Residue replacements in an antibody Fv directed at a host attachment protein

The target is the host attachment protein from Pseudomonadota, possibly a single domain of it: MNKIWVLVANQAEAQFYACKRLPGKLVPTGALINEEGAAHARDLISDAPGRVHDRTGNARHMMEPDTAVKVEIRRRFVKEIVGRLEAAHQRRDFDELVVLAAPAVLGVIRKTMTSGLAKTVIREMPKDLIGQSLDKIEAQLKREFELV

The starting Fv, numbered sequentially along each chain, is: VH: QVQLPESGPRLVKPSETLSLTCSVSGESISNRYYLWTWIRQHPGKGLEWIGNINSSGSTNYSPSLKTRLTISIDTSKNQFYLRLNSATAADTAVYYCARAPGYSSGVLYFGEGMDVWGQGTTVTVSS VL: DIVMTQSPLSLPVTPGEPASISCRSSQSLQLLPNVHFLDWYLQKPGQSPQLLIYLASSRFSGVPDRFSGSGSGTYFTLKISRVEAEDVGVYYCMQNPQNPLTFGQGTKVEIK

Backbone model:
């Protein structure tokens, strides 16, 4: 029986979920917050564990970056996403991966994955579902995997 | 198999420095995905977070201990350390090291909590 | 500091009975829409704490499915559907989003 993970991501956040089957219930297994890529990261995490002082200054400097800086911030965040997926795959936490990501983030994910990790991807959807309730993410997956 | 044995003197006199070592085996302490954490438990009481350190030496300290507390790391020995200056009887506790999910600069990670703990070492502060 | 308040502090049980422990936080533990930053730990007699539940509802590897976590915002519950003798010990909730990391007072589960 294959273990399934679902990645939901945009430039500011990534959320990792496990499920037993698709369609089915999603159980969170982890999350990433990109302090550099979100205008509101400072507000969300100013009381978060232990790193706030350096982040406040950095987040402010990133609010209006030029195009090259935005690309580099996205590349670094995606490198972190893919690294976490690779580590989890090596632990055998999943066999199959579904990716729901904002179009620009999805493109960089494709370019960053190793061939081994890329082979686990059974579906990709260029949709930014960050901010959606779990019920709505599950409903999107139900539409995608039902009657196939 | 990852293990985190704690070691150090079991008896510390008041006003002296409490010093402990956590020896990490079964993985590299340089793994950027983890924070190396100190927790203590007073006799008959609950758990208290002391602080942590990442592989780059960046630390977070409990505000109540911060003025007396140093956490350090030696990646070549695969160890991290607790030093608590000016010990008092209130510092008598079982001290644990633990592995927690960590993060890189600019990206926060949340996942499995403290999944590996040491066996604990009892430190008594008494004259 | 986020204050974590557990209830009850002592919970005598008969083997086979369900058990329920609550944990309240002084601030919301929901930093992301679908993710709640709360762990549950068990400290068995004479042992180090062990992780049971993370992200409020996710069972750590090897934890039996009789353990379940739920809740959101500021109120969380750990349930044991049928207590076994090996489940005795002290249960702690812990908040993760804010330094200093803080634990509940503990709930001692024991056979009556």
């Amino acid at each position: 029986m294959n273990k399934i993970w679902v990645l939901v991501a945009n430039q500011a956040e990534a959320q990792f979920y496990a499920c037993k089957r698709l369609p089915g219930k999603l159980v969170p297994t982890g999350a990433l917050i990109n302090e550099e890529g979100a205008a509101h990261a400072r507000d969300l995490i100013s009381d978060a564990p232990g790193r706030v002082h350096d982040r406040t200054g950095n987040a402010r400097h990133m609010m209006e970056p030029d195009t090259a800086v935005k690309v580099e911030i996205r590349r670094r965040f995606v490198k972190e996403i893919v690294g976490r997926l690779e580590a989890a795959h090596q632990r055998r936490d999943f066999d199959e991966l579904v990716v729901l990501a904002a179009p620009a983030v999805l493109g960089v994910i494709r370019k960053t994955m190793t061939s081994g990790l890329a082979k686990t991807v059974i579906r990709e959807m260029p949709k930014d579902l960050i901010g959606q309730s779990l019920d709505k993410i599950e409903a999107q997956l139900k539409r995608e995997f039902e009657l196939v | 198999q990852v293990q985190l044995p704690e070691s150090g003197p079991r008896l510390v006199k008041p006003s002296e420095t409490l010093s402990l070592t956590c020896s990490v085996s079964g993985e590299s302490i340089s793994n950027r995905y983890y924070l190396w954490t100190w927790i203590r438990q007073h006799p008959g009481k609950g758990l208290e977070w002391i602080g942590n350190i990442n592989s780059s030496g960046s630390t977070n300290y409990s505000p109540s201990l911060k003025t007396r507390l140093t956490i350090s790391i030696d990646t070549s020995k695969n160890q991290f350390y607790l030093r608590l200056n000016s010990a008092t009887a209130a510092d008598t506790a079982v001290y644990y090291c633990a592995r927690a999910p960590g993060y890189s600069s600019g990206v926060l990670y949340f996942g499995e909590g403290m999944d590996v703990w040491g066996q604990g070492t009892t430190v008594t502060v008494s004259s | 500091d986020i204050v974590m308040t557990q209830s009850p502090l002592s919970l005598p049980v008969t083997p086979g009975e369900p058990a329920s422990i609550s944990c309240r936080s002084s601030q919301s533990l929901q930093l992301l829409p679908n993710v709640h930053f709360l762990d549950w730990y068990l400290q068995k007699p004479g042992q180090s704490p062990q992780l049971l539940i993370y992200l409020a509802s996710s069972r750590f590897s090897g934890v039996p499915d009789r353990f379940s976590g739920s809740g959101s915002g500021t109120y969380f519950t750990l349930k044991i559907s049928r207590v076994e003798a090996e489940d005795v010990g002290v249960y702690y909730c812990m908040q993760n989003p804010q330094n200093p990391l803080t634990f509940g007072q503990g709930t001692k589960v024991e056979i009556k």

All structures and effects on binding described here are computed predictions rather than measurements.

(1) The first variant has S to W at light position 58 and Q to Y at light position 98. Light S58 hydrogen-bonds to the backbone of target P28, while light Q98 has no stable contact. When binding is assessed, the variant is predicted to bind far less strongly than the starting Fv, which remains the working design. No reliable complex emerges, so the cause is uncertain, though tryptophan may be too bulky here.

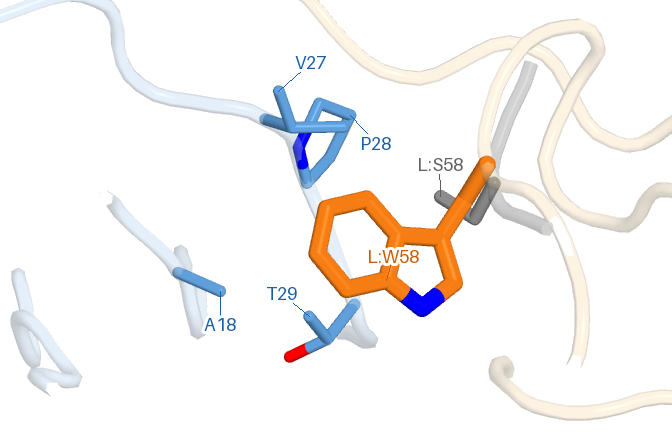
Light S to W at position 58 near target P28 and T29, with the old side chain gray, the new one orange and target residues blue. In every panel, a dashed line is a polar contact in that particular model; the text follows the consensus of the predictions, so the two can differ.

(2) The heavy chain takes Y to R at position 33 and Y to S at position 103. Heavy Y33 rests against target R84, which heavy Y103 only grazes. The variant's predicted affinity rises above the working design's, and both replacements are carried forward. Heavy R33 still lies against target R84, despite their like charges, and heavy S103 has no lasting contact. These contacts do not explain the gain.

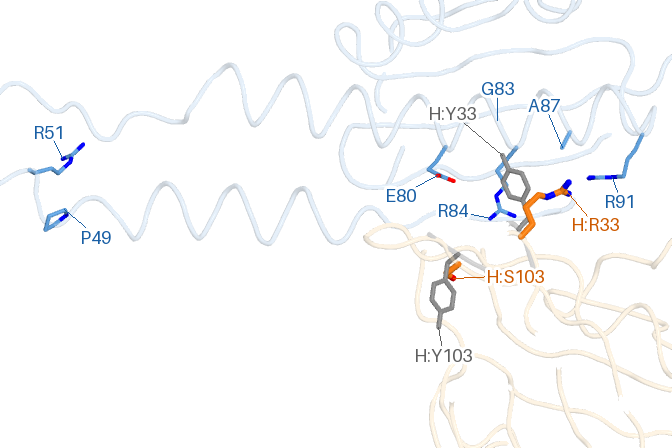
Heavy Y to R at position 33 and Y to S at position 103, with target E80, G83 and R84.

(3) L to R at heavy position 108 accompanies N to V at light position 34. Heavy L108 bonds backbone to backbone with target I33 and touches target E35; light N34 hydrogen-bonds to target Y17, Q132 and L134. Introducing the pair keeps modelled affinity about level, and neither is retained. In a shifted pose, heavy R108 adds a salt bridge to target E35, while light V34 loses asparagine's hydrogen bonds. Gain and loss may cancel.

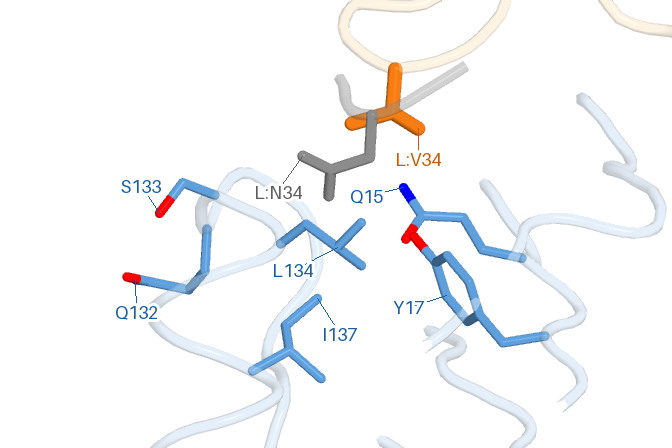
Light N to V at position 34, with target Y17, Q132 and L134.

(4) The heavy chain receives G to L at position 102 and Y to F at position 109. Heavy G102 makes a backbone hydrogen bond to target R84, and heavy Y109 lies against target L32 and R84. On assessment, the variant is expected to bind much less strongly than the working design and is dropped. Those contacts all persist, leaving the loss unexplained; glycine's flexibility or tyrosine's hydroxyl may matter.

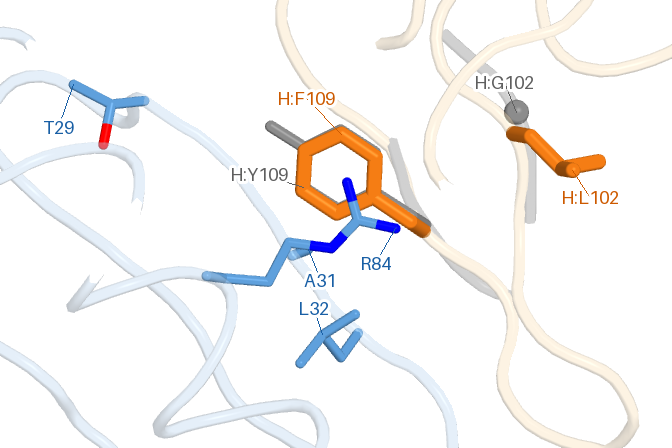
Heavy Y to F at position 109 and G to L at position 102, with target L32 and R84.

(5) G to Q at heavy position 102 is paired with Y to Q at light position 54. The glycine bonds to target R84, and the framework tyrosine sits against target T29. This variant's computed affinity sinks below that of the working design, which stands. The backbone bond survives, but light Q54 scarcely reaches target T29, so lost aromatic packing may contribute.

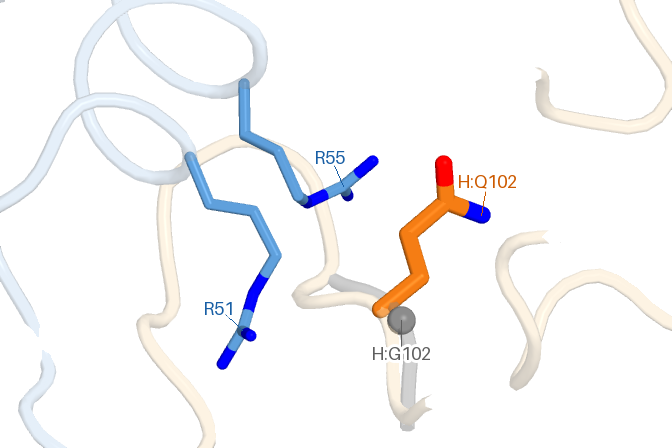
Heavy G to Q at position 102, with the old binder laid onto the new pose beside target R51 and R55.

(6) CDR-H3 takes L to Q at position 108 and Y to V at position 109. The leucine contacts target I33 and E35, and the tyrosine target L32 and R84. Introducing these replacements greatly lowers predicted affinity, and they are discarded. Heavy Q108 gains a hydrogen bond to target E35, but the pose moves and target R84 loses both heavy positions 102 and 109 as partners. Valine is probably too short to stand in for the ring.

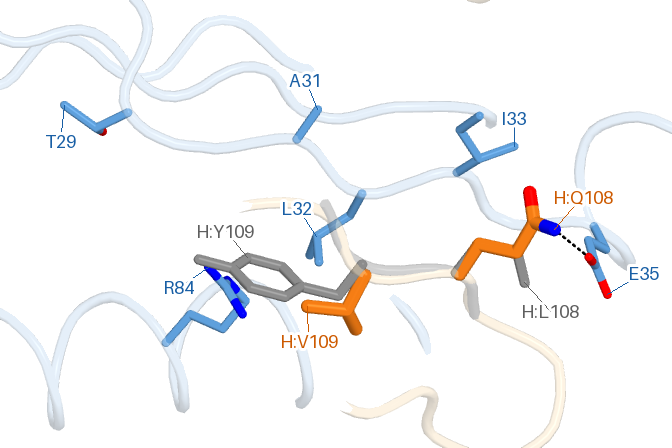
Heavy L to Q at position 108 and Y to V at position 109, with target L32, E35 and R84.

(7) The light chain has L to V at position 32 and S to D at position 58. Light L32 presses against target E13 and I33, and light S58 bonds to the backbone of target P28. Assessed for binding, the variant is predicted to be far weaker than the working design and is set aside. Its placement cannot be modelled reliably. Valine may lack reach, and aspartate cannot donate a hydrogen bond as serine can.

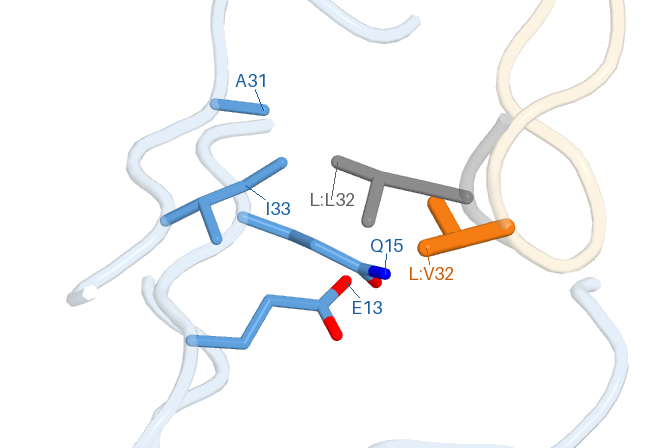
Light L to V at position 32, laid onto the earlier design's pose beside target E13 and I33.

(8) R to H at heavy position 32 comes with V to I at light position 35. In the working design, heavy R32 has no persistent contact and light V35 just brushes target A31. The variant's modelled affinity climbs higher, making it the new working design. The pose adjusts, with heavy H32 grazing target E80 and light I35 settling against target Q15 and P28. The extra methyl group plausibly improves the fit, although neither replacement is tested alone.

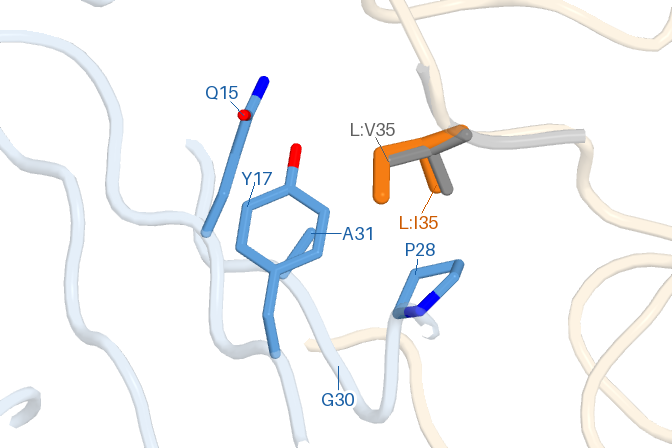
Light V to I at position 35, with target Q15, P28 and A31.

(9) This variant combines R to N at heavy position 33 with N to Y at light position 34. Heavy R33 lies against target G83 and R84; light N34 hydrogen-bonds to target Y17, Q132 and L134. Introducing both sharply lowers expected affinity, and neither is kept. Heavy N33 bonds to target R84, but light Y34 merely rests on target Q15, and its neighbours lose contacts as the pose shifts. Since valine was tolerated in variant 3, tyrosine's bulk may matter beyond the lost bonds.

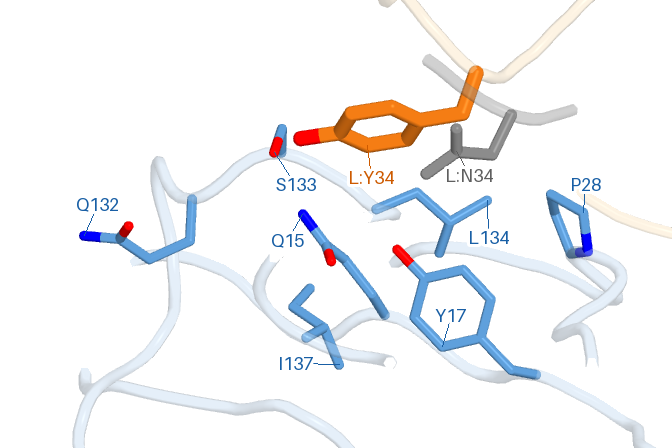
Light N to Y at position 34, with target Q15, Y17 and L134.

(10) G to W at heavy position 102 joins I to L at light position 35. The glycine bonds to target R84, and the isoleucine touches target Q15 and P28. When assessed, the variant is computed to bind less strongly than the working design and is dropped. Heavy W102 reaches target H53 and other contacts form, but light L35 loses target Q15 and heavy S104 its bond to target E80. The altered pose may trade better contacts for poorer ones.

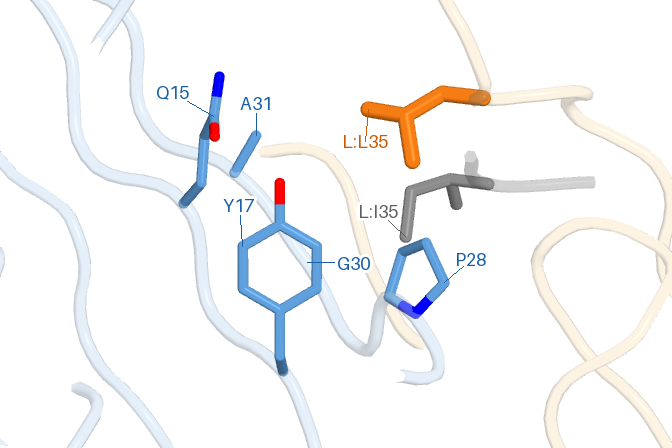
Light I to L at position 35, with target Q15 and P28.

(11) The replacements are G to M at heavy position 111 and I to E at light position 35. Heavy G111 skims target T29 and G30, while light I35 meets target Q15 and P28. Predicted affinity falls far below that of the working design, which is retained. No dependable pose is found. Methionine may crowd the target strand, or glutamate may bury a charge unfavorably.

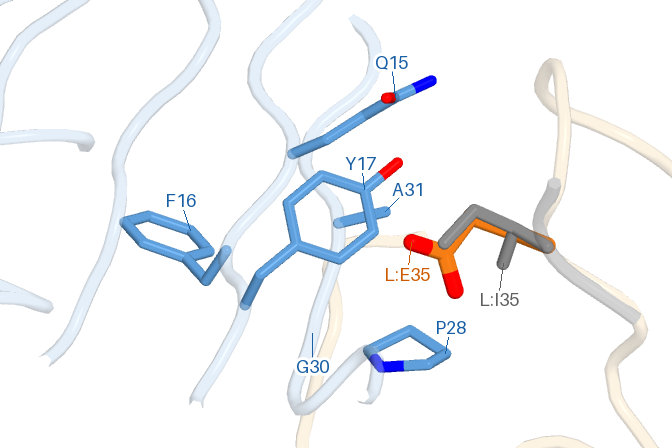
Light I to E at position 35, laid onto the earlier design's pose beside target Q15, P28 and A31.

(12) The heavy chain takes Y to F at both positions 34 and 109. Heavy Y34 marginally contacts target R91, and heavy Y109 lies against target L32 and R84. Removing the two hydroxyls lowers modelled affinity, so the tyrosines stay. The pose shifts and heavy F34 has no regular partner, while heavy F109 keeps both. Together with variant 4, this suggests a role for the heavy Y109 hydroxyl without isolating it.

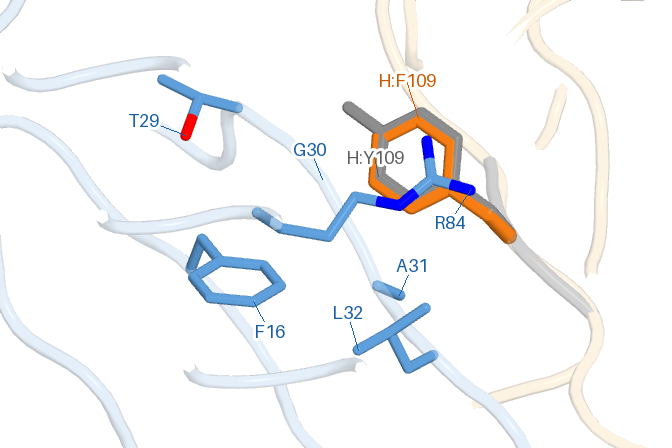
Heavy Y to F at position 109, with target A31, L32 and R84.

(13) CDR-L1 receives P to K at position 33 and F to A at position 37. Light P33 makes a backbone hydrogen bond to target Q15 and touches target G131; light F37 has no stable contact. On assessment, the variant is predicted to bind more strongly than the working design and succeeds it. Light K33 keeps proline's contacts and extends to target Q132 and S133, while light I35 gains target A31. Lysine's reach may help, though alanine could also let the loop settle.

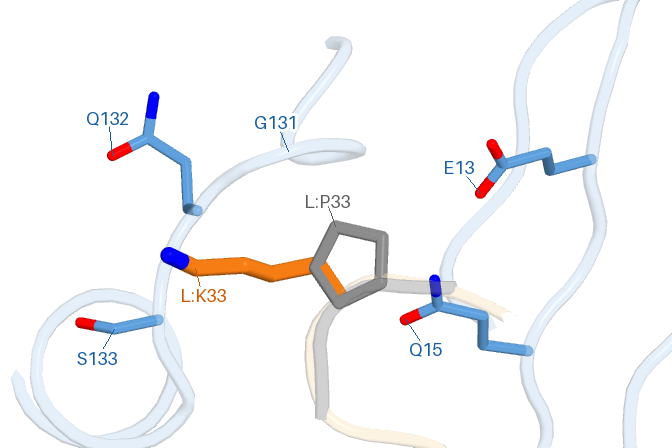
Light P to K at position 33, with target Q15, G131, Q132 and S133.

(14) The heavy chain has R to K at position 33 and F to P at position 110. Heavy R33 now hydrogen-bonds to the backbone of target G83, and heavy F110 pairs backbones with target A31. Introducing these replacements greatly reduces computed affinity, and they are discarded. No trustworthy complex results. Proline lacks an amide hydrogen and may break the strand pairing, although lysine could contribute.

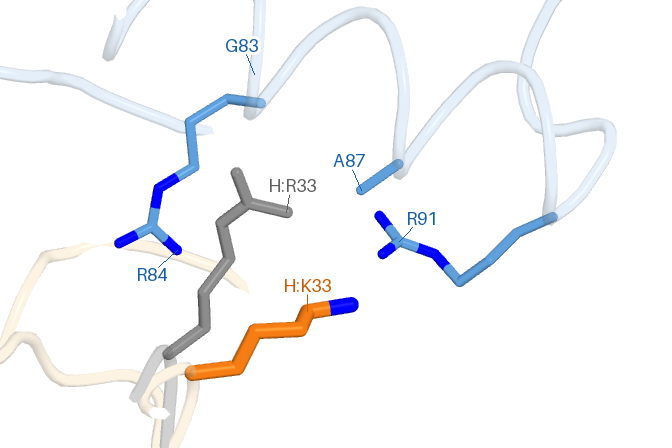
Heavy R to K at position 33, laid onto the earlier design's pose beside target G83 and R84.

(15) Y to L at heavy position 109 is combined with I to M at light position 35. The tyrosine contacts target L32 and R84, and the isoleucine target Q15, P28 and A31. The variant's expected affinity sinks far below the working design's, and it is not kept. Heavy L109 retains both partners and light M35 touches more of the target, yet backbone hydrogen bonds from heavy G102 to target R84 and light K33 to target Q15 disappear. These losses may outweigh the added contacts.

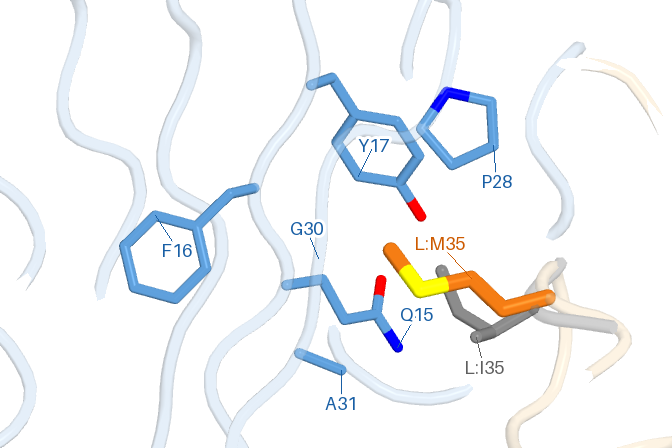
Light I to M at position 35, with target Q15, Y17, P28, G30 and A31.

The best design overall is variant 13, which carries heavy H32, R33 and S103 and light K33, I35 and A37, and is predicted to bind far more strongly than the starting Fv: VH: QVQLPESGPRLVKPSETLSLTCSVSGESISNHRYLWTWIRQHPGKGLEWIGNINSSGSTNYSPSLKTRLTISIDTSKNQFYLRLNSATAADTAVYYCARAPGSSSGVLYFGEGMDVWGQGTTVTVSS VL: DIVMTQSPLSLPVTPGEPASISCRSSQSLQLLKNIHALDWYLQKPGQSPQLLIYLASSRFSGVPDRFSGSGSGTYFTLKISRVEAEDVGVYYCMQNPQNPLTFGQGTKVEIK

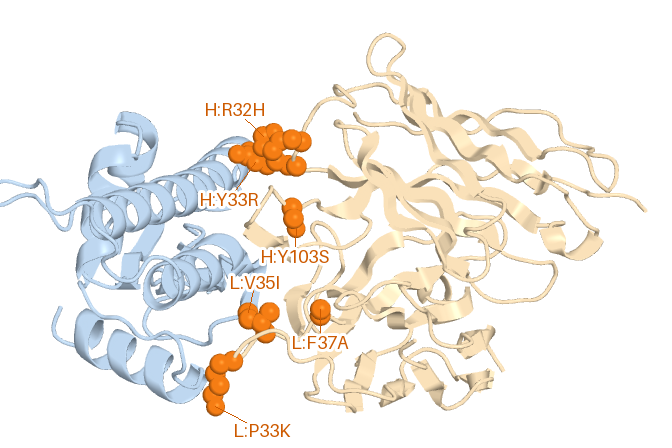
The whole final complex, with the target pale blue, the binder pale orange and side chains that differ from the start as orange spheres.

The predictions favor a CDR-H3 whose backbone, at heavy G106, L108 and F110, pairs with the target from A31 to E36. Hydrophobic heavy V107 covers target L32 and F77, and the small polar heavy S104 bonds to target E80. Around target R84, the preferred heavy residues are arginine at 33, glycine at 102 and tyrosine at 109.

On the light chain, the predictions favor leucine at 32, a long lysine at 33 along target G131 to S133, hydrogen-bonding asparagine at 34 and branched, nonpolar isoleucine at 35. Light Y54, L55 and the small S58 cover target P28 and T29.

Because replacements come in pairs, individual effects remain inferences. With that limit, the predictions argue against enlarging heavy G102 or G111, replacing heavy Y109, placing proline at heavy 110, adding large rings at light 34 or 58, and putting acidic residues at light 35 or 58. Extra contacts that come at the cost of existing hydrogen bonds are generally not rewarded.